Engineer: An aspartate stands out on this largely helical site, beside a proline and a leucine. It belongs to Mflv_0785, a UPF0310 protein from Mycolicibacterium gilvum.

The target is: MTNWINTVSRDHVERGVRGRFTQANHGKPHMLRKMARGDWIVFYSPKTEHPNGAPLQAFTAIGQVADDEPYQVEITGDFQPWRRNVDFLESVETPIRPLIDSLDFIEDKSRWGYKFRFGVFRIDDHDLDVIRSAMAVDLCA

The starting nanobody is: EVQLVESGGGVVQPGGSLRLSCVASRIITSNGMYAWYRQTPGNQRDWLATILRFGRTHYADSVKGRFTVSRDNAKNTVYLQMNSLRPEDTALYYCRDLIGDYWGQGTLVTVSS

A model of the two together, with the target as the first chain:
């Protein structure tokens, strides 16, 4: 099982939550192909809207990959993004700044936002647990 | 606005133990999130331990197994139990409220023989 961060503006996250899906890398499939059913995916939103939203800098959603492979949809003739289905959990939108020091994937705290430039990347189980706990995800066992 | 007051610092010999307290001016609940940091002169504050929602805890590798963060909601207090103290644990120790991003004033711990 692999844990992922996907960097997406809040408005696009909200669409994905309503539709039970995610996109990555402006609709490209290559990172989505690396995801397996049951993988955790955390959504980080630098802004409220793309491209001209206000700064947000918060984790805005979390879920688990709910399918075995990406599928392509047609939004317009010019935009045919690839998606994965996601089972979203109830969560609390959580600013990243208080968590920066406890997150292993943040290697240089003075440049904490650097990794998000890659769009989609893996995180370890420690980082998932920090984020999931901060977002108030209740994992009844 | 939350005020945080650390206490329990002092001088202790290597191998000793101390319990630090952080008292909050507002009621502490299971949904509160707090962290402990320490700072030596000329250096940035180092993260040590975090207690998150529902009591989930995380520790820096340098203190894992020696330090334990906990809280007592009835007393509005977060604790840091420090065992097996070493001279390198000498520092000013801070409590931080992670939701409101408030810091305490610090309590000094000195570990020396």
């Amino acid at each position: 099982m692999t844990n992922w961060i996907n960097t997406v503006s809040r408005d696009h996250v909200e669409r994905g939550v309503r539709g039970r899906f995610t996109q990555a890398n402006h609709g490209k499939p290559h990172m989505l192909r690396k995801m397996a059913r049951g993988d955790w995916i955390v959504f980080y939103s630098p802004k409220t809207e793309h491209p001209n939203g206000a700064p947000l800098q918060a984790f805005t959603a979390i879920g688990q990959v709910a399918d075995d492979e990406p599928y392509q949809v047609e939004i317009t003739g010019d935009f045919q993004p690839w998606r994965r289905n996601v089972d979203f959990l109830e969560s609390v939108e959580t600013p990243i700044r208080p968590l920066i020091d406890s997150l292993d994937f943040i290697e240089d705290k003075s440049r904490w936002g650097y990794k998000f430039r890659f769009g989609v990347f893996r995180i370890d189980d420690h980082d998932l647990d920090v984020i999931r706990s901060a977002m108030a995800v209740d994992l009844c066992a | 606005e939350v005020q945080l007051v650390e206490s329990g610092g002092g001088v202790v010999q290597p191998g000793g133990s101390l319990r630090l307290s952080c008292v909050a001016s507002r009621i502490i609940t299971s949904n509160g999130m707090y962290a402990w940091y320490r700072q030596t002169p000329g250096n940035q504050r180092d993260w040590l331990a975090t207690i998150l929602r529902f009591g989930r805890t995380h520790y820096a590798d340098s203190v894992k197994g020696r330090f334990t963060v906990s809280r007592d909601n009835a007393k509005n207090t977060v604790y840091l139990q420090m065992n097996s103290l070493r001279p390198e644990d000498t520092a000013l120790y801070y409590c931080r409220d992670l939701i409101g991003d408030y810091w305490g004033q610090g309590t000094l711990v000195t570990v020396s023989s």

Analyst: That is target D101, with each chain numbered sequentially rather than by an antibody scheme. Every structure here, and every gain, loss or tie, is a computed estimate rather than a measurement.

Engineer: The first step makes two swaps in the binder's CDR2, L52A and R53F. L52 rests against target V130 and S133, while R53 touches A134 and A136 and hydrogen-bonds to the A134 backbone. What happens?

Analyst: The pair is expected to hurt badly, and no reliable binding arrangement emerges. Alanine fills less space and phenylalanine cannot donate that hydrogen bond, so either could be responsible.

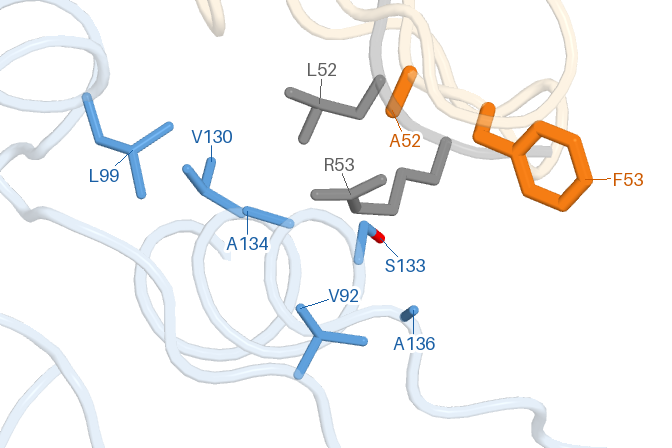
L52A and R53F overlaid on the earlier pose near target V130, S133 and A134, with old side chains gray, new ones orange and target residues blue. These views use one predicted model apiece and draw its polar contacts as dashes; only those that persist from model to model count as bonds in the text.

Engineer: What about R53Q with L98E? Binder L98, in CDR3, lies against target P98.

Analyst: This is expected to be a much weaker binder, with no dependable placement. Glutamine may be too short to replace arginine, and glutamate brings a charge to a nonpolar contact, near the acidic target D101.

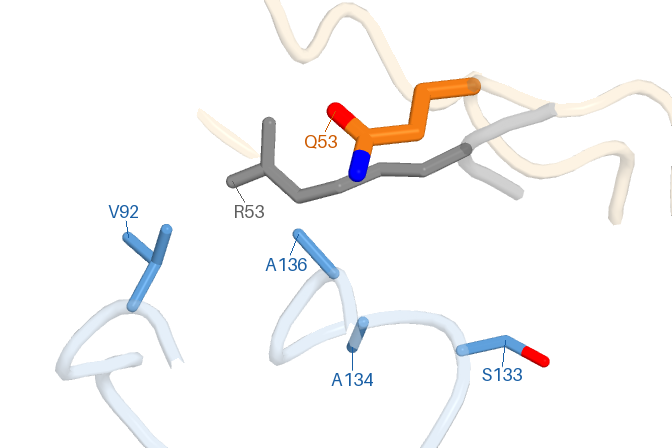
R53Q overlaid on the earlier pose near target S133, A134 and A136.

Engineer: And R56L alone? This CDR2 arginine touches target S133 and forms a salt bridge with D129.

Analyst: That swap is expected to hurt, and the docking becomes uncertain. Leucine cannot pair with an aspartate, so the lost salt bridge is the likely cause.

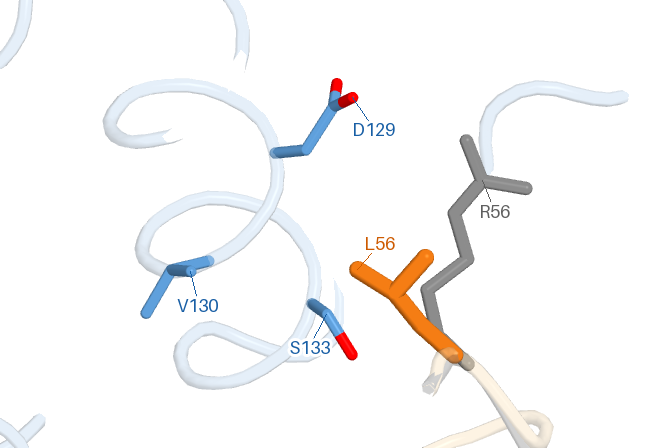
R56L beside target D129, V130 and S133.

Engineer: Suppose L52K accompanies R56N, changing the residues that meet target V130, S133 and D129.

Analyst: Weaker binding is expected, again without a trustworthy structure. Asparagine gives up the charge facing D129, and lysine may be poorly suited to the greasy surface of V130.

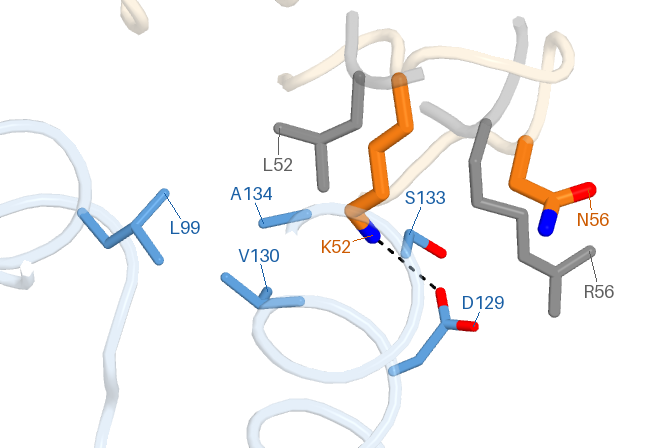
L52K and R56N near target D129, V130 and S133.

Engineer: In CDR3, binder R96 forms a salt bridge with target D101, next to where L98 meets target P98. How do R96N and L98A fare?

Analyst: They are expected to hurt a great deal, leaving the binder's position unresolved. Shortening both probably removes a charge pair and a nonpolar contact at once. The starting design remains the parent sequence.

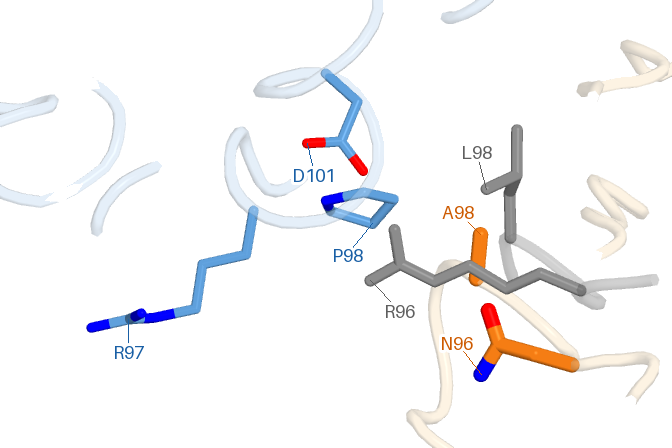
R96N and L98A near target R97, P98 and D101.

Engineer: Back in CDR2, F54 touches target A136. What does F54L do?

Analyst: It is expected to help, and joins the parent sequence. Leucine keeps the A136 contact and also reaches target D138. A smaller, flexible side chain may fit this edge of the site more easily than a ring.

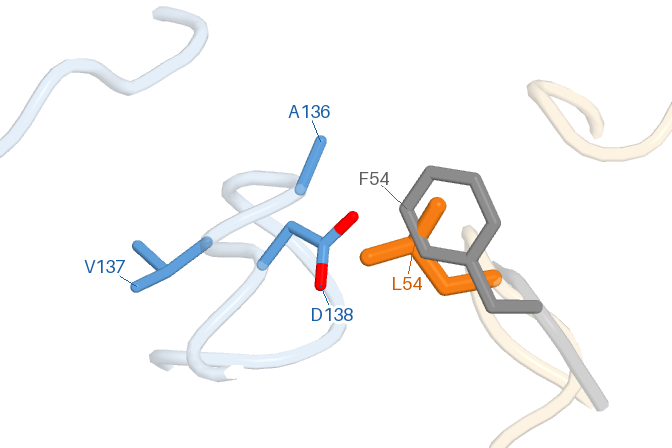
F54L beside target A136, V137 and D138.

Engineer: Now take N31L with H58Q. N31 in CDR1 has no lasting target contact, and H58 in CDR2 currently lies against target H126 and V130.

Analyst: The result is expected to be a much stronger binder, so both swaps carry forward. L31 meets target L139, while Q58 hydrogen-bonds to H126 and the S102 backbone. The binder shifts, bringing its M33 against target L99 and S133 and giving its T50 a hydrogen bond to S102, though L54 leaves A136. The leucine pairing and the new polar contacts could both contribute.

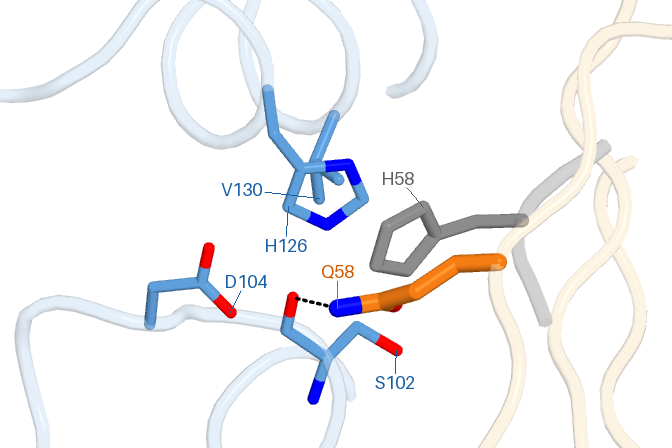
H58Q near target S102, H126 and V130.

Engineer: Then come G32S and T50N. G32 in CDR1 makes no consistent contact, and T50 in CDR2 has that bond to target S102.

Analyst: Together they are expected to help greatly, and both enter the parent sequence. N50 keeps the S102 bond, and S32 still has no regular partner. Q58 trades the target's S102 backbone for that of H126, binder W47 gains H126, and R96 bonds to the P98 backbone, while M33 leaves L99. Serine might steady the loop or asparagine might improve the fit, but their effects cannot be separated.

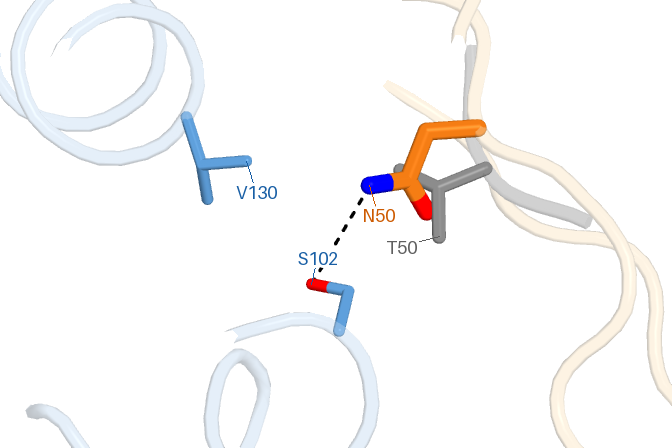
T50N near target S102 and V130.

Engineer: What about R53L by itself? R53 now touches target S133, A136 and L139. Its backbone bonds to S133, and it also bonds to the backbones of S133 and A134.

Analyst: Binding is expected to be much weaker. Leucine retains all three packing contacts and the bond from its own backbone, but loses those to the target's backbone. This suggests that arginine's long reach and hydrogen-bond donors matter, which also fits the phenylalanine and glutamine variants.

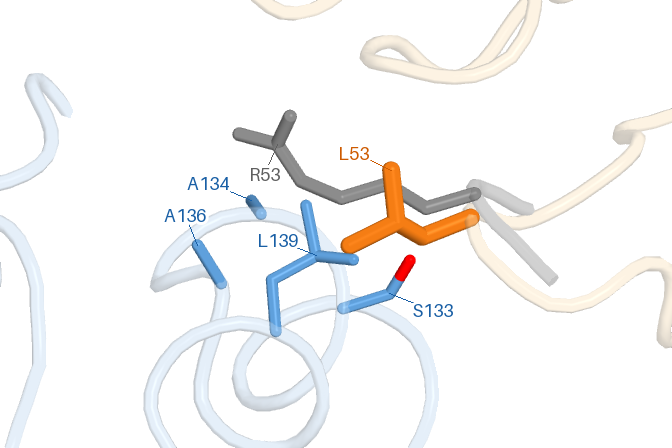
R53L beside target S133, A134, A136 and L139.

Engineer: Consider M33R with L52G. M33 in CDR1 sits against target S133 and A134, and L52 now against D129 and S133.

Analyst: The combination is expected to hurt severely, and yields no credible complex. Arginine may crowd a snug, uncharged contact, while glycine probably leaves a gap against the helix.

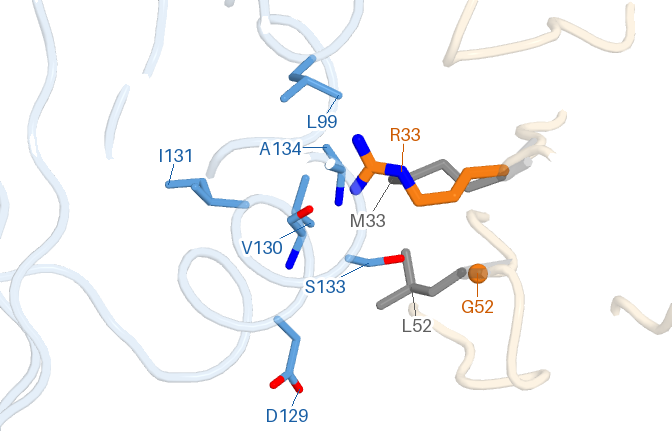
M33R and L52G overlaid on the earlier pose near target D129, V130, S133 and A134.

Engineer: The binder has its own D101, in CDR3, touching target P98. What if D101L comes with L31G, at the contact with target L139?

Analyst: A much weaker binder is expected, and its placement is unclear. Glycine has no side chain to offer L139, a plausible cost, but the CDR3 swap may share the blame.

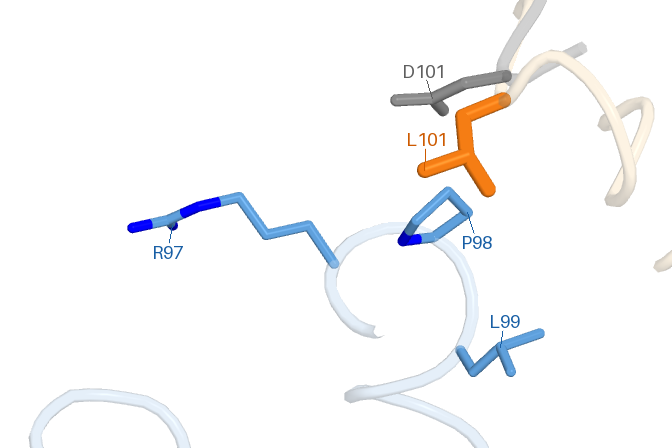
Binder D101L overlaid on the earlier pose near target R97, P98 and L99.

Engineer: And Q58F with binder D101G? Q58 touches target H126 and bonds to its backbone, while the aspartate meets P98.

Analyst: Binding is expected to stay about the same, and the parent sequence stands. G101 loses the contact, and the binder shifts, with F58 lying against target D129, V130 and S133, and L52 reaching L99 and A134. New packing may offset the lost contacts.

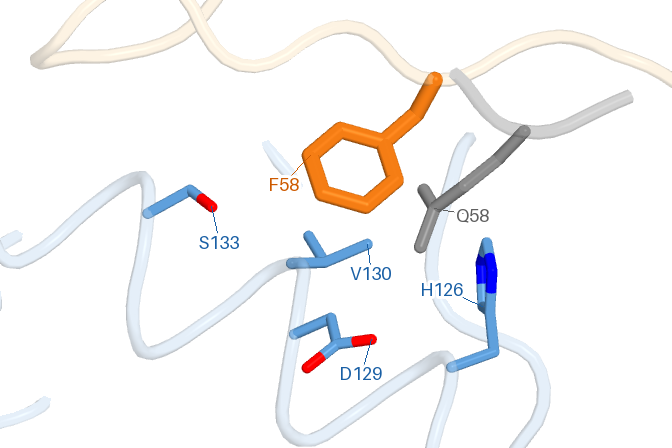
Q58F near target H126, D129, V130 and S133.

Engineer: How about L52F with binder D101E, enlarging the residues that touch target D129, S133 and P98?

Analyst: These swaps are expected to hurt substantially. Neither new side chain holds a target contact, the binder moves, and R53 loses its bonds to S133. The ring may be too bulky for leucine's space, though glutamate's part is unknown.

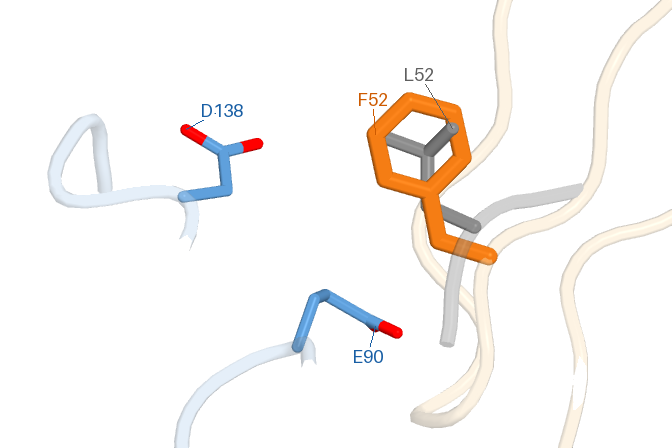
L52F with the old binder overlaid on the new pose, near target E90 and D138.

Engineer: What of N50T with Q58D? N50 bonds to target S102, and Q58 to the H126 backbone.

Analyst: That variant is expected to be a far weaker binder. T50 only grazes S102, although D58 bonds to both S102 and H126. Binder W47 loses H126, R53 loses L139, and R96 loses its bond to the P98 backbone. The shorter side chains may disturb the wider fit, and another negative charge may be unwelcome near target D129.

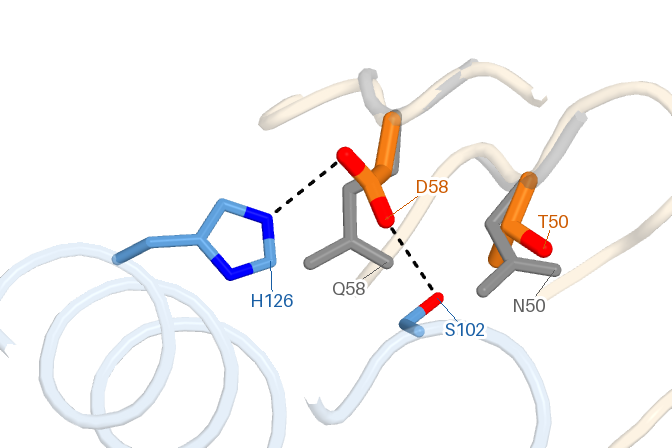
N50T and Q58D near target S102 and H126, with the old binder overlaid on the new pose.

Engineer: And R56S with R96Q? R56 pairs with target D129, while R96 pairs with target D101 and also holds P98.

Analyst: They are expected to hurt heavily. S56 bonds to S133 instead, Q96 has no stable partner, and the binder shifts, pulling its framework Y37 off target D101. Losing both salt bridges is the likely reason.

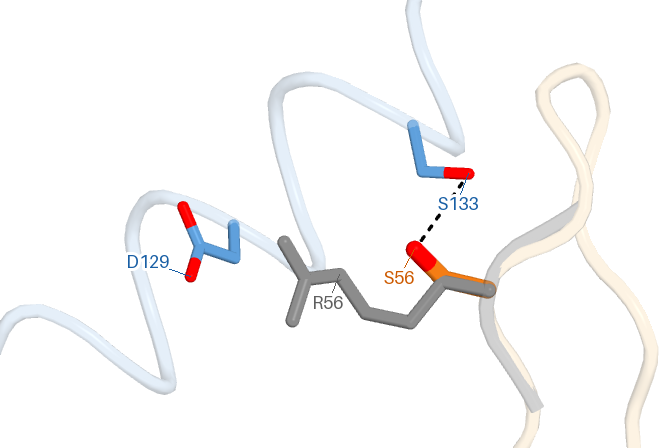
R56S near target D129 and S133, with the old binder overlaid on the new pose.

Engineer: Which design comes out best overall?

Analyst: The one carrying N31L, G32S, T50N, F54L and H58Q. It is expected to be a much stronger binder than the start, and its interface is confidently modelled.

Its sequence is: EVQLVESGGGVVQPGGSLRLSCVASRIITSLSMYAWYRQTPGNQRDWLANILRLGRTQYADSVKGRFTVSRDNAKNTVYLQMNSLRPEDTALYYCRDLIGDYWGQGTLVTVSS

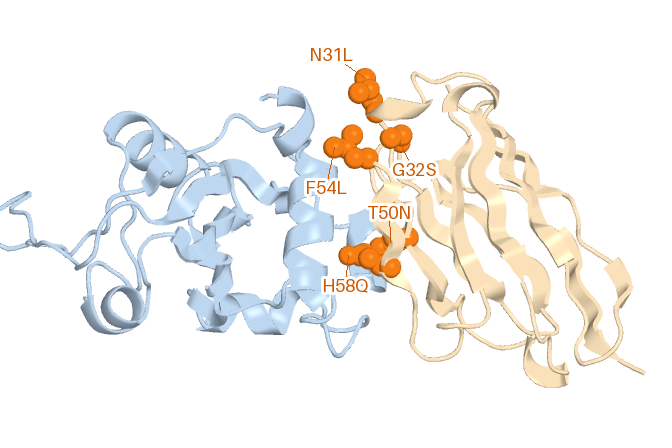
The whole final complex, with the target pale blue, the binder pale orange and the side chains that differ from the start as orange spheres.

Engineer: So what does this target want from a binder?

Analyst: The predictions favor arginines at binder 56 and 96, facing target D129 and D101, and another at 53, bonding to the backbone of S133 and A134. Framework Y37 and W47 also meet target D101, though neither is varied here. Medium-sized nonpolar side chains suit the packing positions: L31 against target L139, M33 and L52 along the helix around S133, and L54 near D138. Neutral amides at 50 and 58 suit S102 and H126, although phenylalanine at 58 is tolerated alongside binder D101G.

The predictions argue against replacing those arginines, shrinking, enlarging or charging L52, and putting new charges at 33, 58 or 98. The evidence is most direct for R53, L54 and R56, because the other positions change only in pairs.